Scientist: The surface this nanobody covers is a set of strands and neighbouring loops, with arginines set among nonpolar side chains, on an RNA-binding S4 domain-containing protein from Tistrella. Numbering is sequential along each chain, with no antibody scheme.

The target is: MLPTDDLALTAGVDAGRQRLDKWLWCARFYKSRTQAARLCADGLIRLNRMPVTKAAQMVKPGDVLTFSWGNRIRVVQVARLAERRGPAEEARGLYTDLRPVATAAPMLAETAATPA

The starting binder is: EVQLVESGGRLVRTGGSLRLSCAASGLTSGDFLTSWFRQAPGKEREVVADIFLDDGRTWHADFVKGRFTISRDNAKNTVYLQMNSLKPEDTAVYYCARLSYIRGKYEFHWGQGTQVTVSS

Here is the predicted structure of the unmutated complex.
């Protein structure tokens, strides 16, 4: 009996982890999983500060991803693993956007999130 | 805890140059992303440039490419923004922010800002 029978049967989810290329595609950051895999292999995405160097890189909830999206750097925290590439509202639930958009006011114990 | 202090903001003429500094203290790791943001009166805060402290890789917003350069001096725990060919549209409070891992959470820490004013 392989210890991964139940875990391996979950598409792309292995012991609470998932391939980053699939996750990025499910979260609708990229139009194809192949593009996401190429970016992972090319070191253009950082996981928790470190450039990703493997196409098979895994992620888990709580991990922070930093990557180019359009003409901007995105900084997002993985909120949950993806079961499928669903509609945009479902995709936005997979992550928290950590890129601060703030007025000049709150630099205290608050997060970077502020009203516009 | 991480504390960031911006400095170097002042009044300069159109076409002038200015270097902003962001000194960090109390940091537990200097390996995170550091960013410069700016906020002009009545506008939303916007990203100007980013630098990764470990390998020095940078990113600049299109509206500042060729004019502004982010850089670092890890020995001084300081990140710079060199601003050349300044325009009145660059008038804003400039903030640095650093992505840090503290108590099991990633979050941005902000400086207090430094005012840059570009006169015609």
């Amino acid at each position: 009996m392989l210890p991964t029978d139940d875990l391996a049967l979950t598409a792309g989810v292995d012991a609470g982890r998932q391939r980053l290329d699939k996750w990025l595609w499910c979260a609708r950051f990229y139009k194809s999983r192949t593009q996401a895999a190429r970016l992972c292999a090319d070191g253009l995405i950082r996981l928790n500060r470190m450039p990703v160097t493997k196409a098979a890189q895994m992620v888990k909830p709580g991990d922070v991803l930093t990557f180019s999206w359009g003409n901007r750097i995105r900084v997002v925290q993985v909120a949950r693993l993806a079961e499928r590439r669903g509609p945009a509202e479902e995709a936005r639930g997979l992550y928290t956007d950590l890129r601060p958009v703030a007025t000049a006011a709150p630099m205290l114990a608050e997060t970077a999130a502020t009203p516009a | 805890e991480v504390q960031l202090v911006e400095s170097g903001g002042r009044l300069v003429r159109t076409g002038g140059s200015l270097r902003l500094s962001c000194a960090a203290s109390g940091l537990t790791s200097g390996d995170f992303l550091t960013s410069w943001f700016r906020q002009a009166p009545g506008k939303e805060r916007e990203v100007v440039a980013d630098i990764f402290l470990d390998d020095g890789r940078t990113w600049h917003a299109d509206f500042v490419k060729g004019r502004f350069t982010i850089s670092r001096d890890n020995a001084k725990n300081t990140v710079y923004l060199q601003m050349n060919s300044l325009k009145p549209e660059d008038t804003a409070v400039y903030y640095c922010a650093r992505l840090s891992y503290i108590r099991g959470k990633y979050e941005f820490h902000w400086g207090q800002g430094t005012q840059v004013t570009v006169s015609s």

Colleague: All structures and changes in binding here are computed, not measured. Each trial builds on the best design so far, the reference, and is compared with it.

Scientist: What does F32Y+Y106R do, in CDR1 and CDR3?

Colleague: It underperforms the starting design by a wide margin in silico. Binder F32 originally rests against target R49, and binder Y106 against target N48 and V64. The variant cannot be placed reliably. An arginine may be unwelcome on this already positive surface, but the effects of the two substitutions cannot be separated.

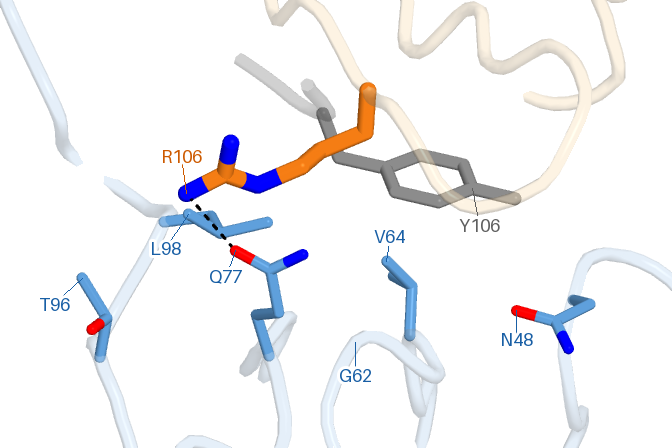
Y106R near target N48, V64 and L98, with the old side chain gray, the new one orange and target residues blue. Each close-up shows one of several predicted models, with close polar atoms joined by dashes; the text goes by what most predictions agree on, which may be fewer bonds.

Scientist: And F52H, in CDR2?

Colleague: By the score it is far inferior. Binder F52 lies against target R46 and T66, and with histidine no dependable pose emerges. Histidine keeps a ring but is smaller and more polar, which suggests that a ring alone is not enough here.

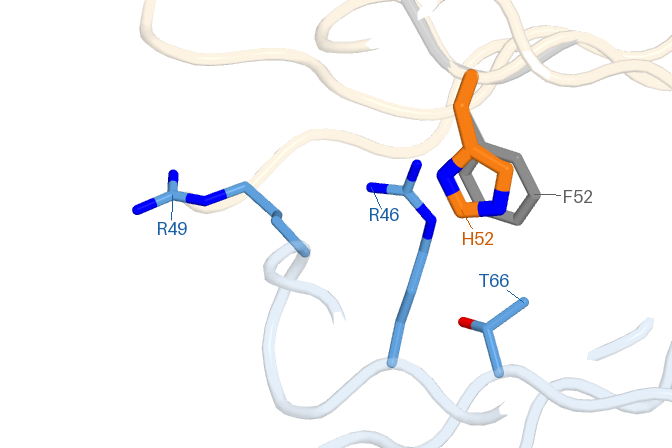
F52H laid onto the earlier pose, beside target R46, R49 and T66.

Scientist: How about F52Q?

Colleague: It also underperforms heavily in silico, and its placement is uncertain. Glutamine is flexible and polar, so it probably cannot replace the flat, nonpolar face that phenylalanine offers target R46 and T66.

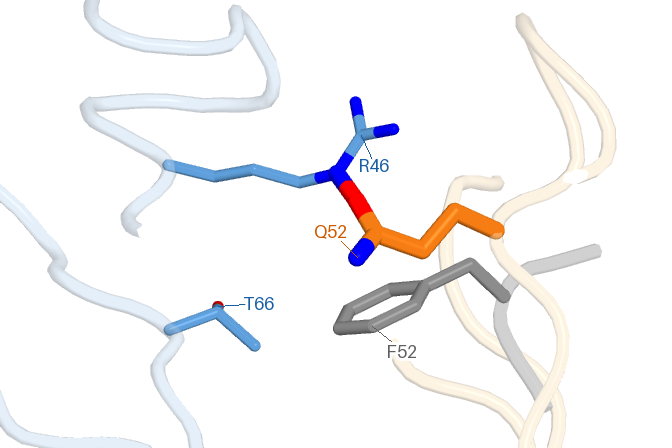
F52Q beside target R46 and T66.

Scientist: What happens with W59S, further along CDR2?

Colleague: The score is about level with the reference. Binder W59 spreads over target S68, N71, R72 and I73. Serine still touches I73 and hydrogen-bonds to the N71 backbone, while binder F52 gains contact with target I73. These gains may offset the lost bulk, but a tie is not carried forward.

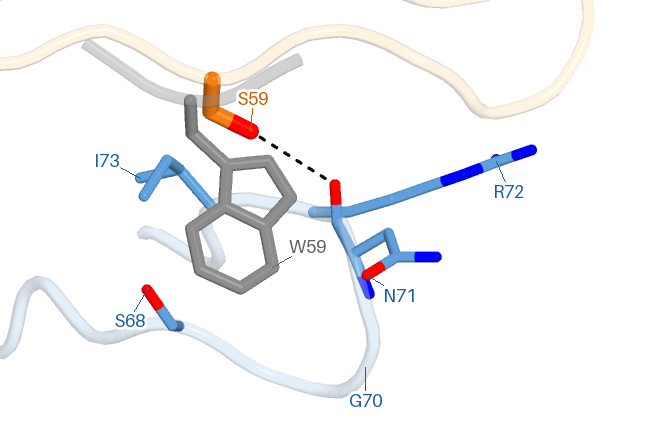
W59S with target S68, N71, R72 and I73.

Scientist: What about F32Y+L33D, both in CDR1?

Colleague: That pair is far inferior by the score. In the reference, binder F32 meets target R49, and binder L33 grazes target T66, V75 and R99. The variant has no trustworthy pose. Placing a charge in partly nonpolar surroundings could be costly, though the tyrosine may contribute too.

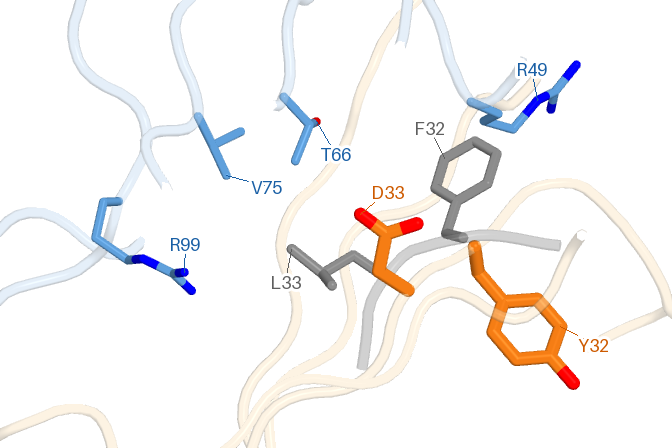
F32Y+L33D laid onto the earlier pose, with target R49, T66, V75 and R99.

Scientist: How does F32W+F52E fare?

Colleague: It underperforms in silico. Binder W32 keeps the contact with target R49 and adds V64. Binder E52 stays against target R46 and forms a salt bridge with it, but loses target T66, and the pose shifts. A new charge pair evidently does not guarantee a better design, perhaps because it replaces useful nonpolar contact.

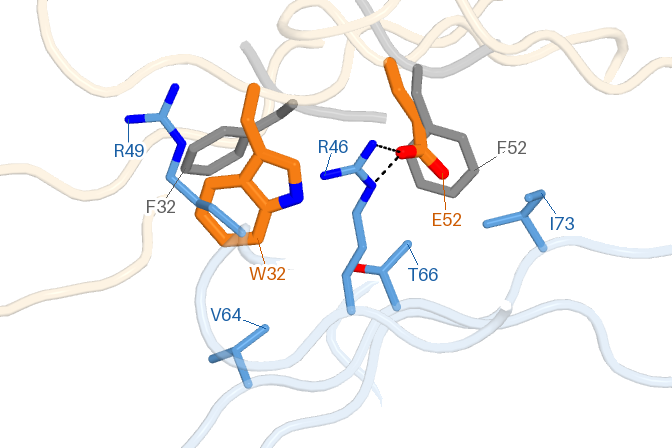
F32W+F52E with target R46, R49, V64 and T66.

Scientist: And I102L, in CDR3?

Colleague: It makes no real difference to the score. Neither isoleucine nor leucine keeps a steady hold on the target, so exchanging these similar side chains plausibly changes little.

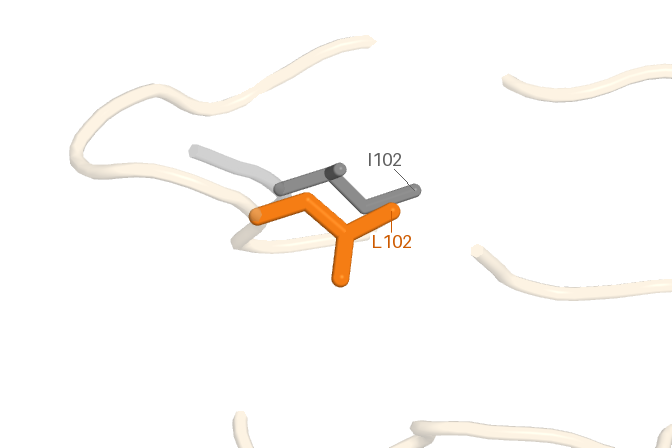
I102L, with no target residue close enough to be drawn.

Scientist: What does S35D do, at the end of CDR1?

Colleague: It is inferior to the reference by the score. Binder S35 hydrogen-bonds to target R99. Aspartate might seem a natural partner, but the variant cannot be positioned with confidence. Binder D50 already pairs with that arginine, so another acid at this spot may crowd or repel it.

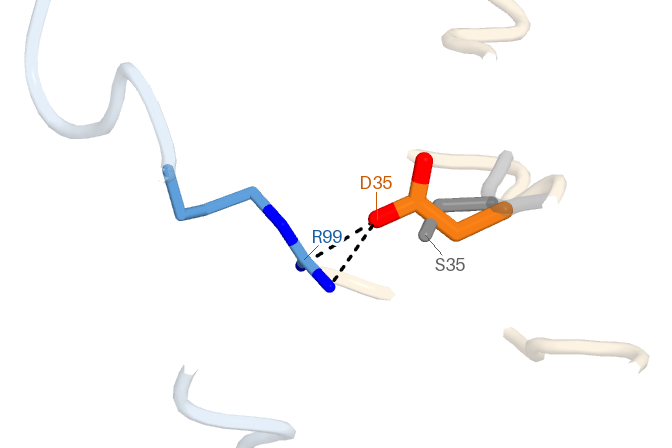
S35D beside target R99.

Scientist: How about D31S+D55T?

Colleague: The pair roughly ties in silico. Binder position 31 has no lasting target contact either way. Binder D55 forms a salt bridge with target R46, which threonine only brushes. However, binder R57 no longer sits close to that arginine, so losing a repulsion may balance losing an attraction.

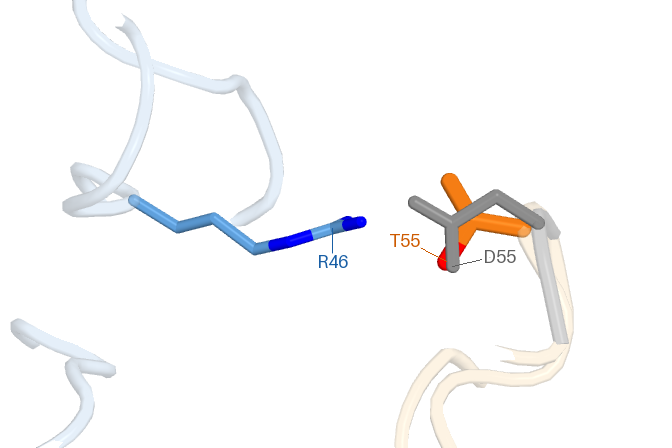
D55T beside target R46, with the old binder laid onto the new pose.

Scientist: And R57K, in CDR2?

Colleague: Again the score hardly moves. Binder R57 hydrogen-bonds to the backbone of target G43 but brings its positive charge near target R46. Lysine keeps neither interaction, and the pose shifts. The two effects may cancel, and the starting design remains the reference.

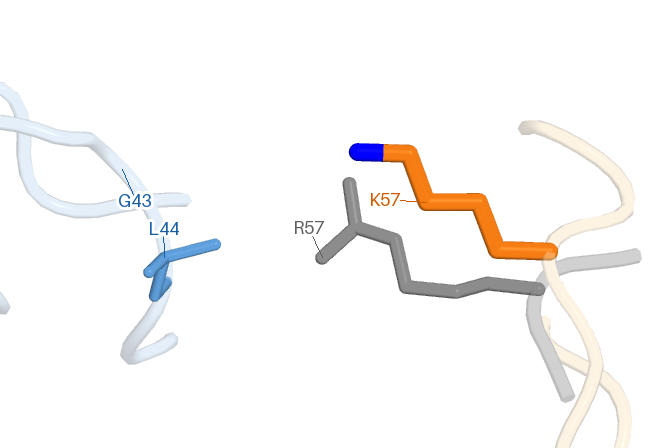
R57K near target G43 and L44.

Scientist: What comes of L33M+F108I, in CDR1 and CDR3?

Colleague: It outperforms the reference in silico and takes its place. Where binder L33 only skims the target, M33 settles against target I73. Binder F108 covers target V75, L98, R99 and P100, whereas I108 just reaches R99. Elsewhere, binder Y101 gains packing and a hydrogen bond with target N48, plus a backbone hydrogen bond to target R49. Binder V47 leaves target R99, and binder Y106 leaves target N48. The benefit may lie in this wider rearrangement, and neither substitution can be credited alone. Both are carried forward.

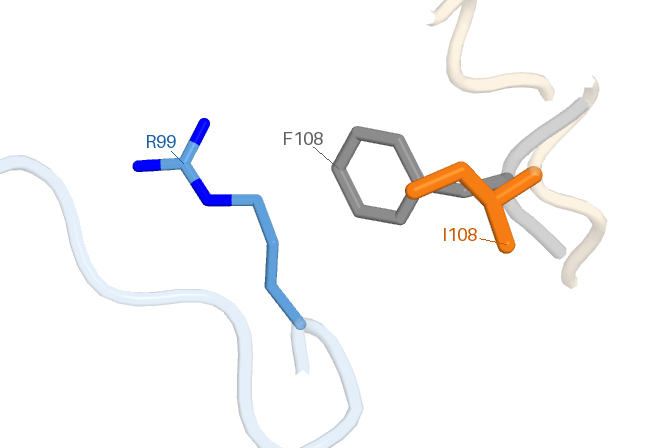
F108I beside target R99, with the old binder laid onto the new pose.

Scientist: From there, what does M33V+W59V give?

Colleague: A design far inferior by the score. Binder V59 still meets target N71, R72 and I73, as the tryptophan does. Binder V33 only grazes target T66, I73 and R99, giving up methionine's firm contact with I73. Since serine is tolerated at binder position 59, I suspect the short, branched side chain at 33, but this trial does not isolate it.

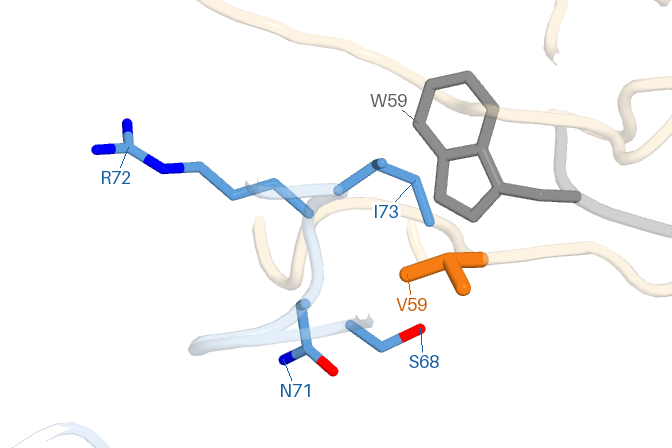
W59V with target S68, N71, R72 and I73.

Scientist: What about Y101W, in CDR3?

Colleague: It performs on a par with the reference in silico. Both rings lie against target N48, R49 and V64, although tryptophan loses the hydrogen bond to N48 and the backbone one to R49. Perhaps the shared packing matters more, or the larger ring compensates.

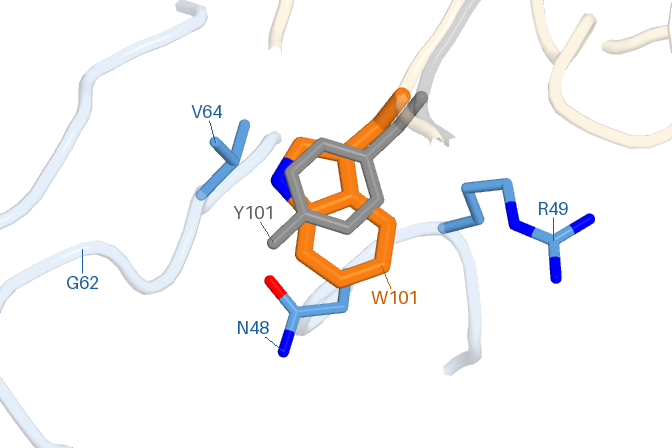
Y101W with target N48, R49 and V64, the old binder laid onto the new pose.

Scientist: And D54M, in CDR2?

Colleague: That underperforms severely in silico. Binder D54 forms a salt bridge with target R46, which uncharged methionine cannot do, and no reliable pose remains. Given the tie for D31S+D55T, D54 appears to be the more important of the two acids facing that arginine.

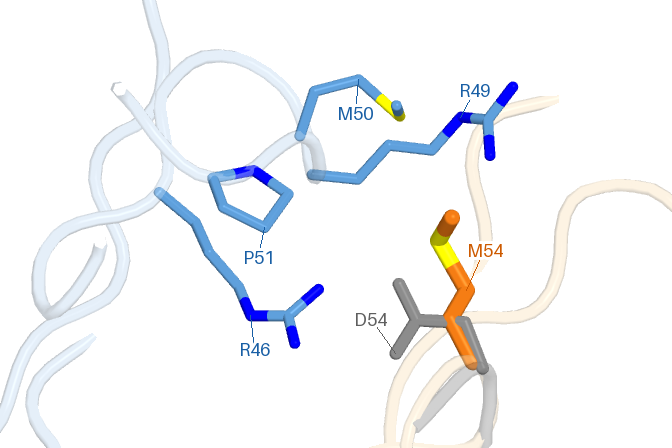
D54M laid onto the earlier pose, near target R46, R49 and P51.

Scientist: How does F52E+L99M turn out?

Colleague: The score puts it far below the reference, and its binding mode is unresolved. It replaces the phenyl ring against target R46 and T66, along with binder L99, a CDR3 residue that lightly touches target V75 and R99. The result fits the other losses involving binder F52, though the methionine may play a part.

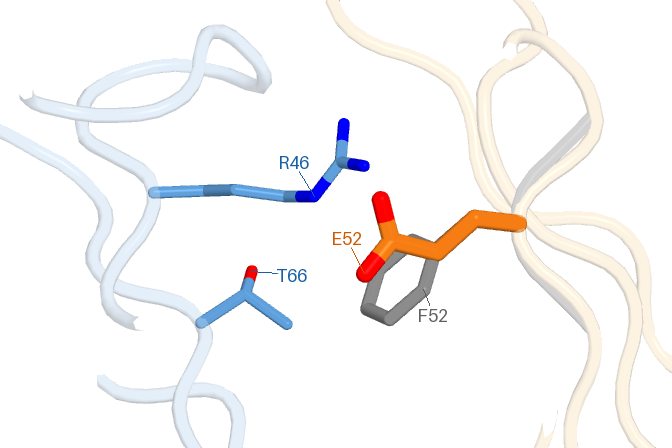
F52E laid onto the earlier pose, beside target R46 and T66.

Scientist: What does I102W do?

Colleague: It is superior by the score and becomes the reference. Binder I102 has no steady partner, while tryptophan makes glancing contact with target R49, and the pose shifts. A broad aromatic ring can interact favorably with arginine, which could distinguish it from leucine here, but so light a contact does not fully explain the gain.

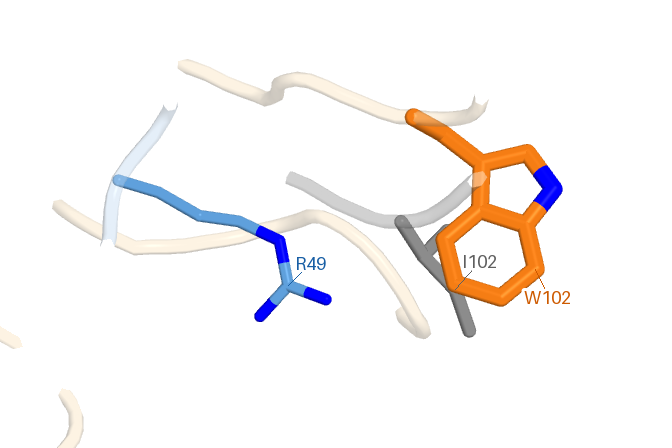
I102W beside target R49.

Scientist: And L99M+I108V, both in CDR3?

Colleague: They leave the score essentially unchanged. In this reference, binder L99 rests on target V75, while methionine merely brushes target R99. Binder position 108 has no steady contact with either side chain. The leucine's packing seems dispensable, and neither substitution is kept.

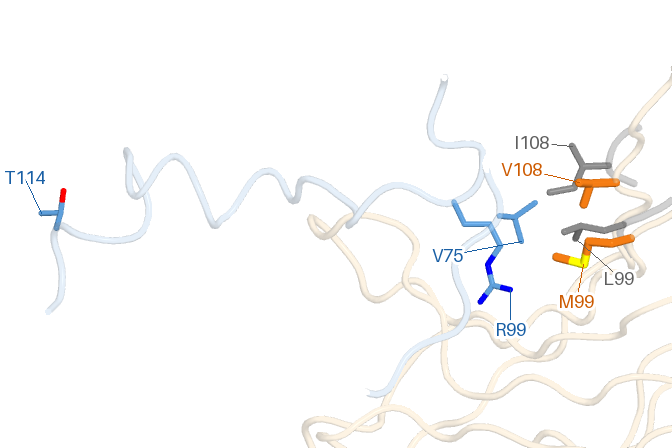
L99M+I108V with target V75 and R99.

Scientist: What happens with L99E+Y101V?

Colleague: This pair outperforms the reference in silico, and both are kept. Binder E99 trades contact with target V75 for a salt bridge to target R99. Binder V101 loses the tyrosine's contacts with target N48, but keeps the backbone hydrogen bond to target R49 and nestles against R49 and V64. As the pose shifts, binder G104 gains a backbone hydrogen bond to target Q77, binder I108 meets target P100, and binder Y106 leaves target V64. The salt bridge is a plausible contributor, but it cannot be separated from the smaller valine and the repositioning.

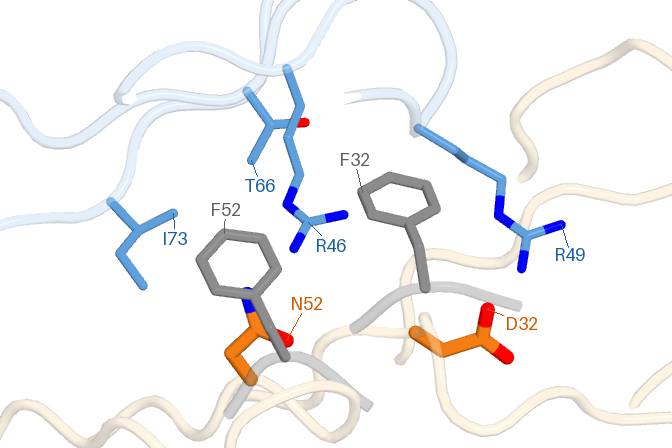
F32D+F52N with target R46, R49, T66 and I73.

Scientist: Wait, that skips a trial. Before L99E+Y101V comes F32D+F52N, made from the reference that has just gained I102W. How does it fare?

Colleague: It is far inferior by the score and is not kept. In that reference, binder F32 lies against target R49 and T66, and binder F52 against target R46 and T66. With both rings replaced by small polar groups, no convincing pose remains, probably because so much nonpolar contact disappears. L99E+Y101V then follows from the same reference, with the gain just described.

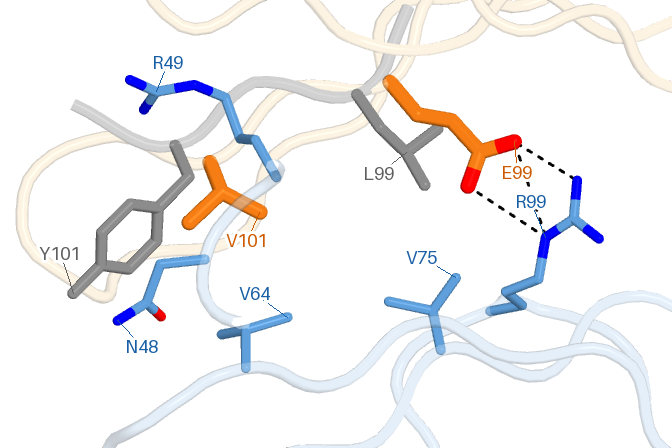
L99E+Y101V with target N48, R49, V64, V75 and R99.

Scientist: Which design is best overall?

Colleague: The one carrying L33M+L99E+Y101V+I102W+F108I. It is far superior to the start by the score, and its interface is predicted with confidence.

Its sequence is: EVQLVESGGRLVRTGGSLRLSCAASGLTSGDFMTSWFRQAPGKEREVVADIFLDDGRTWHADFVKGRFTISRDNAKNTVYLQMNSLKPEDTAVYYCARESVWRGKYEIHWGQGTQVTVSS

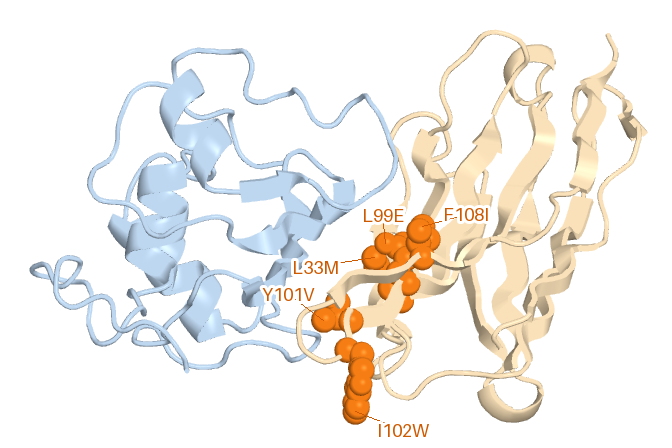
The whole final complex, with the target pale blue, the binder pale orange and side chains that differ from the start as orange spheres.

Scientist: So what does this target want from a binder?

Colleague: The predictions favor meeting its arginines with well-placed acids and aromatic rings. Target R46 takes an acid at binder position 54 and phenylalanine at 52, while binder D55 seems less critical. Target R99 pairs with binder D50 and E99, with a small neutral hydrogen-bond partner at binder position 35. Target R49 is flanked by binder F32 and V101, with W102 nearby.

They also favor nonpolar cover elsewhere: binder M33 on target I73, binder Y106 on target V75 and L98, and binder I108 and W110 on target P100. Binder positions 31, 57 and 59 show some tolerance. The changes to avoid in the binder are polar replacements for F52, loss of the acid at 54 and an added acid at 35. Aspartate or valine at 33 also looks risky, although that evidence comes only from paired substitutions.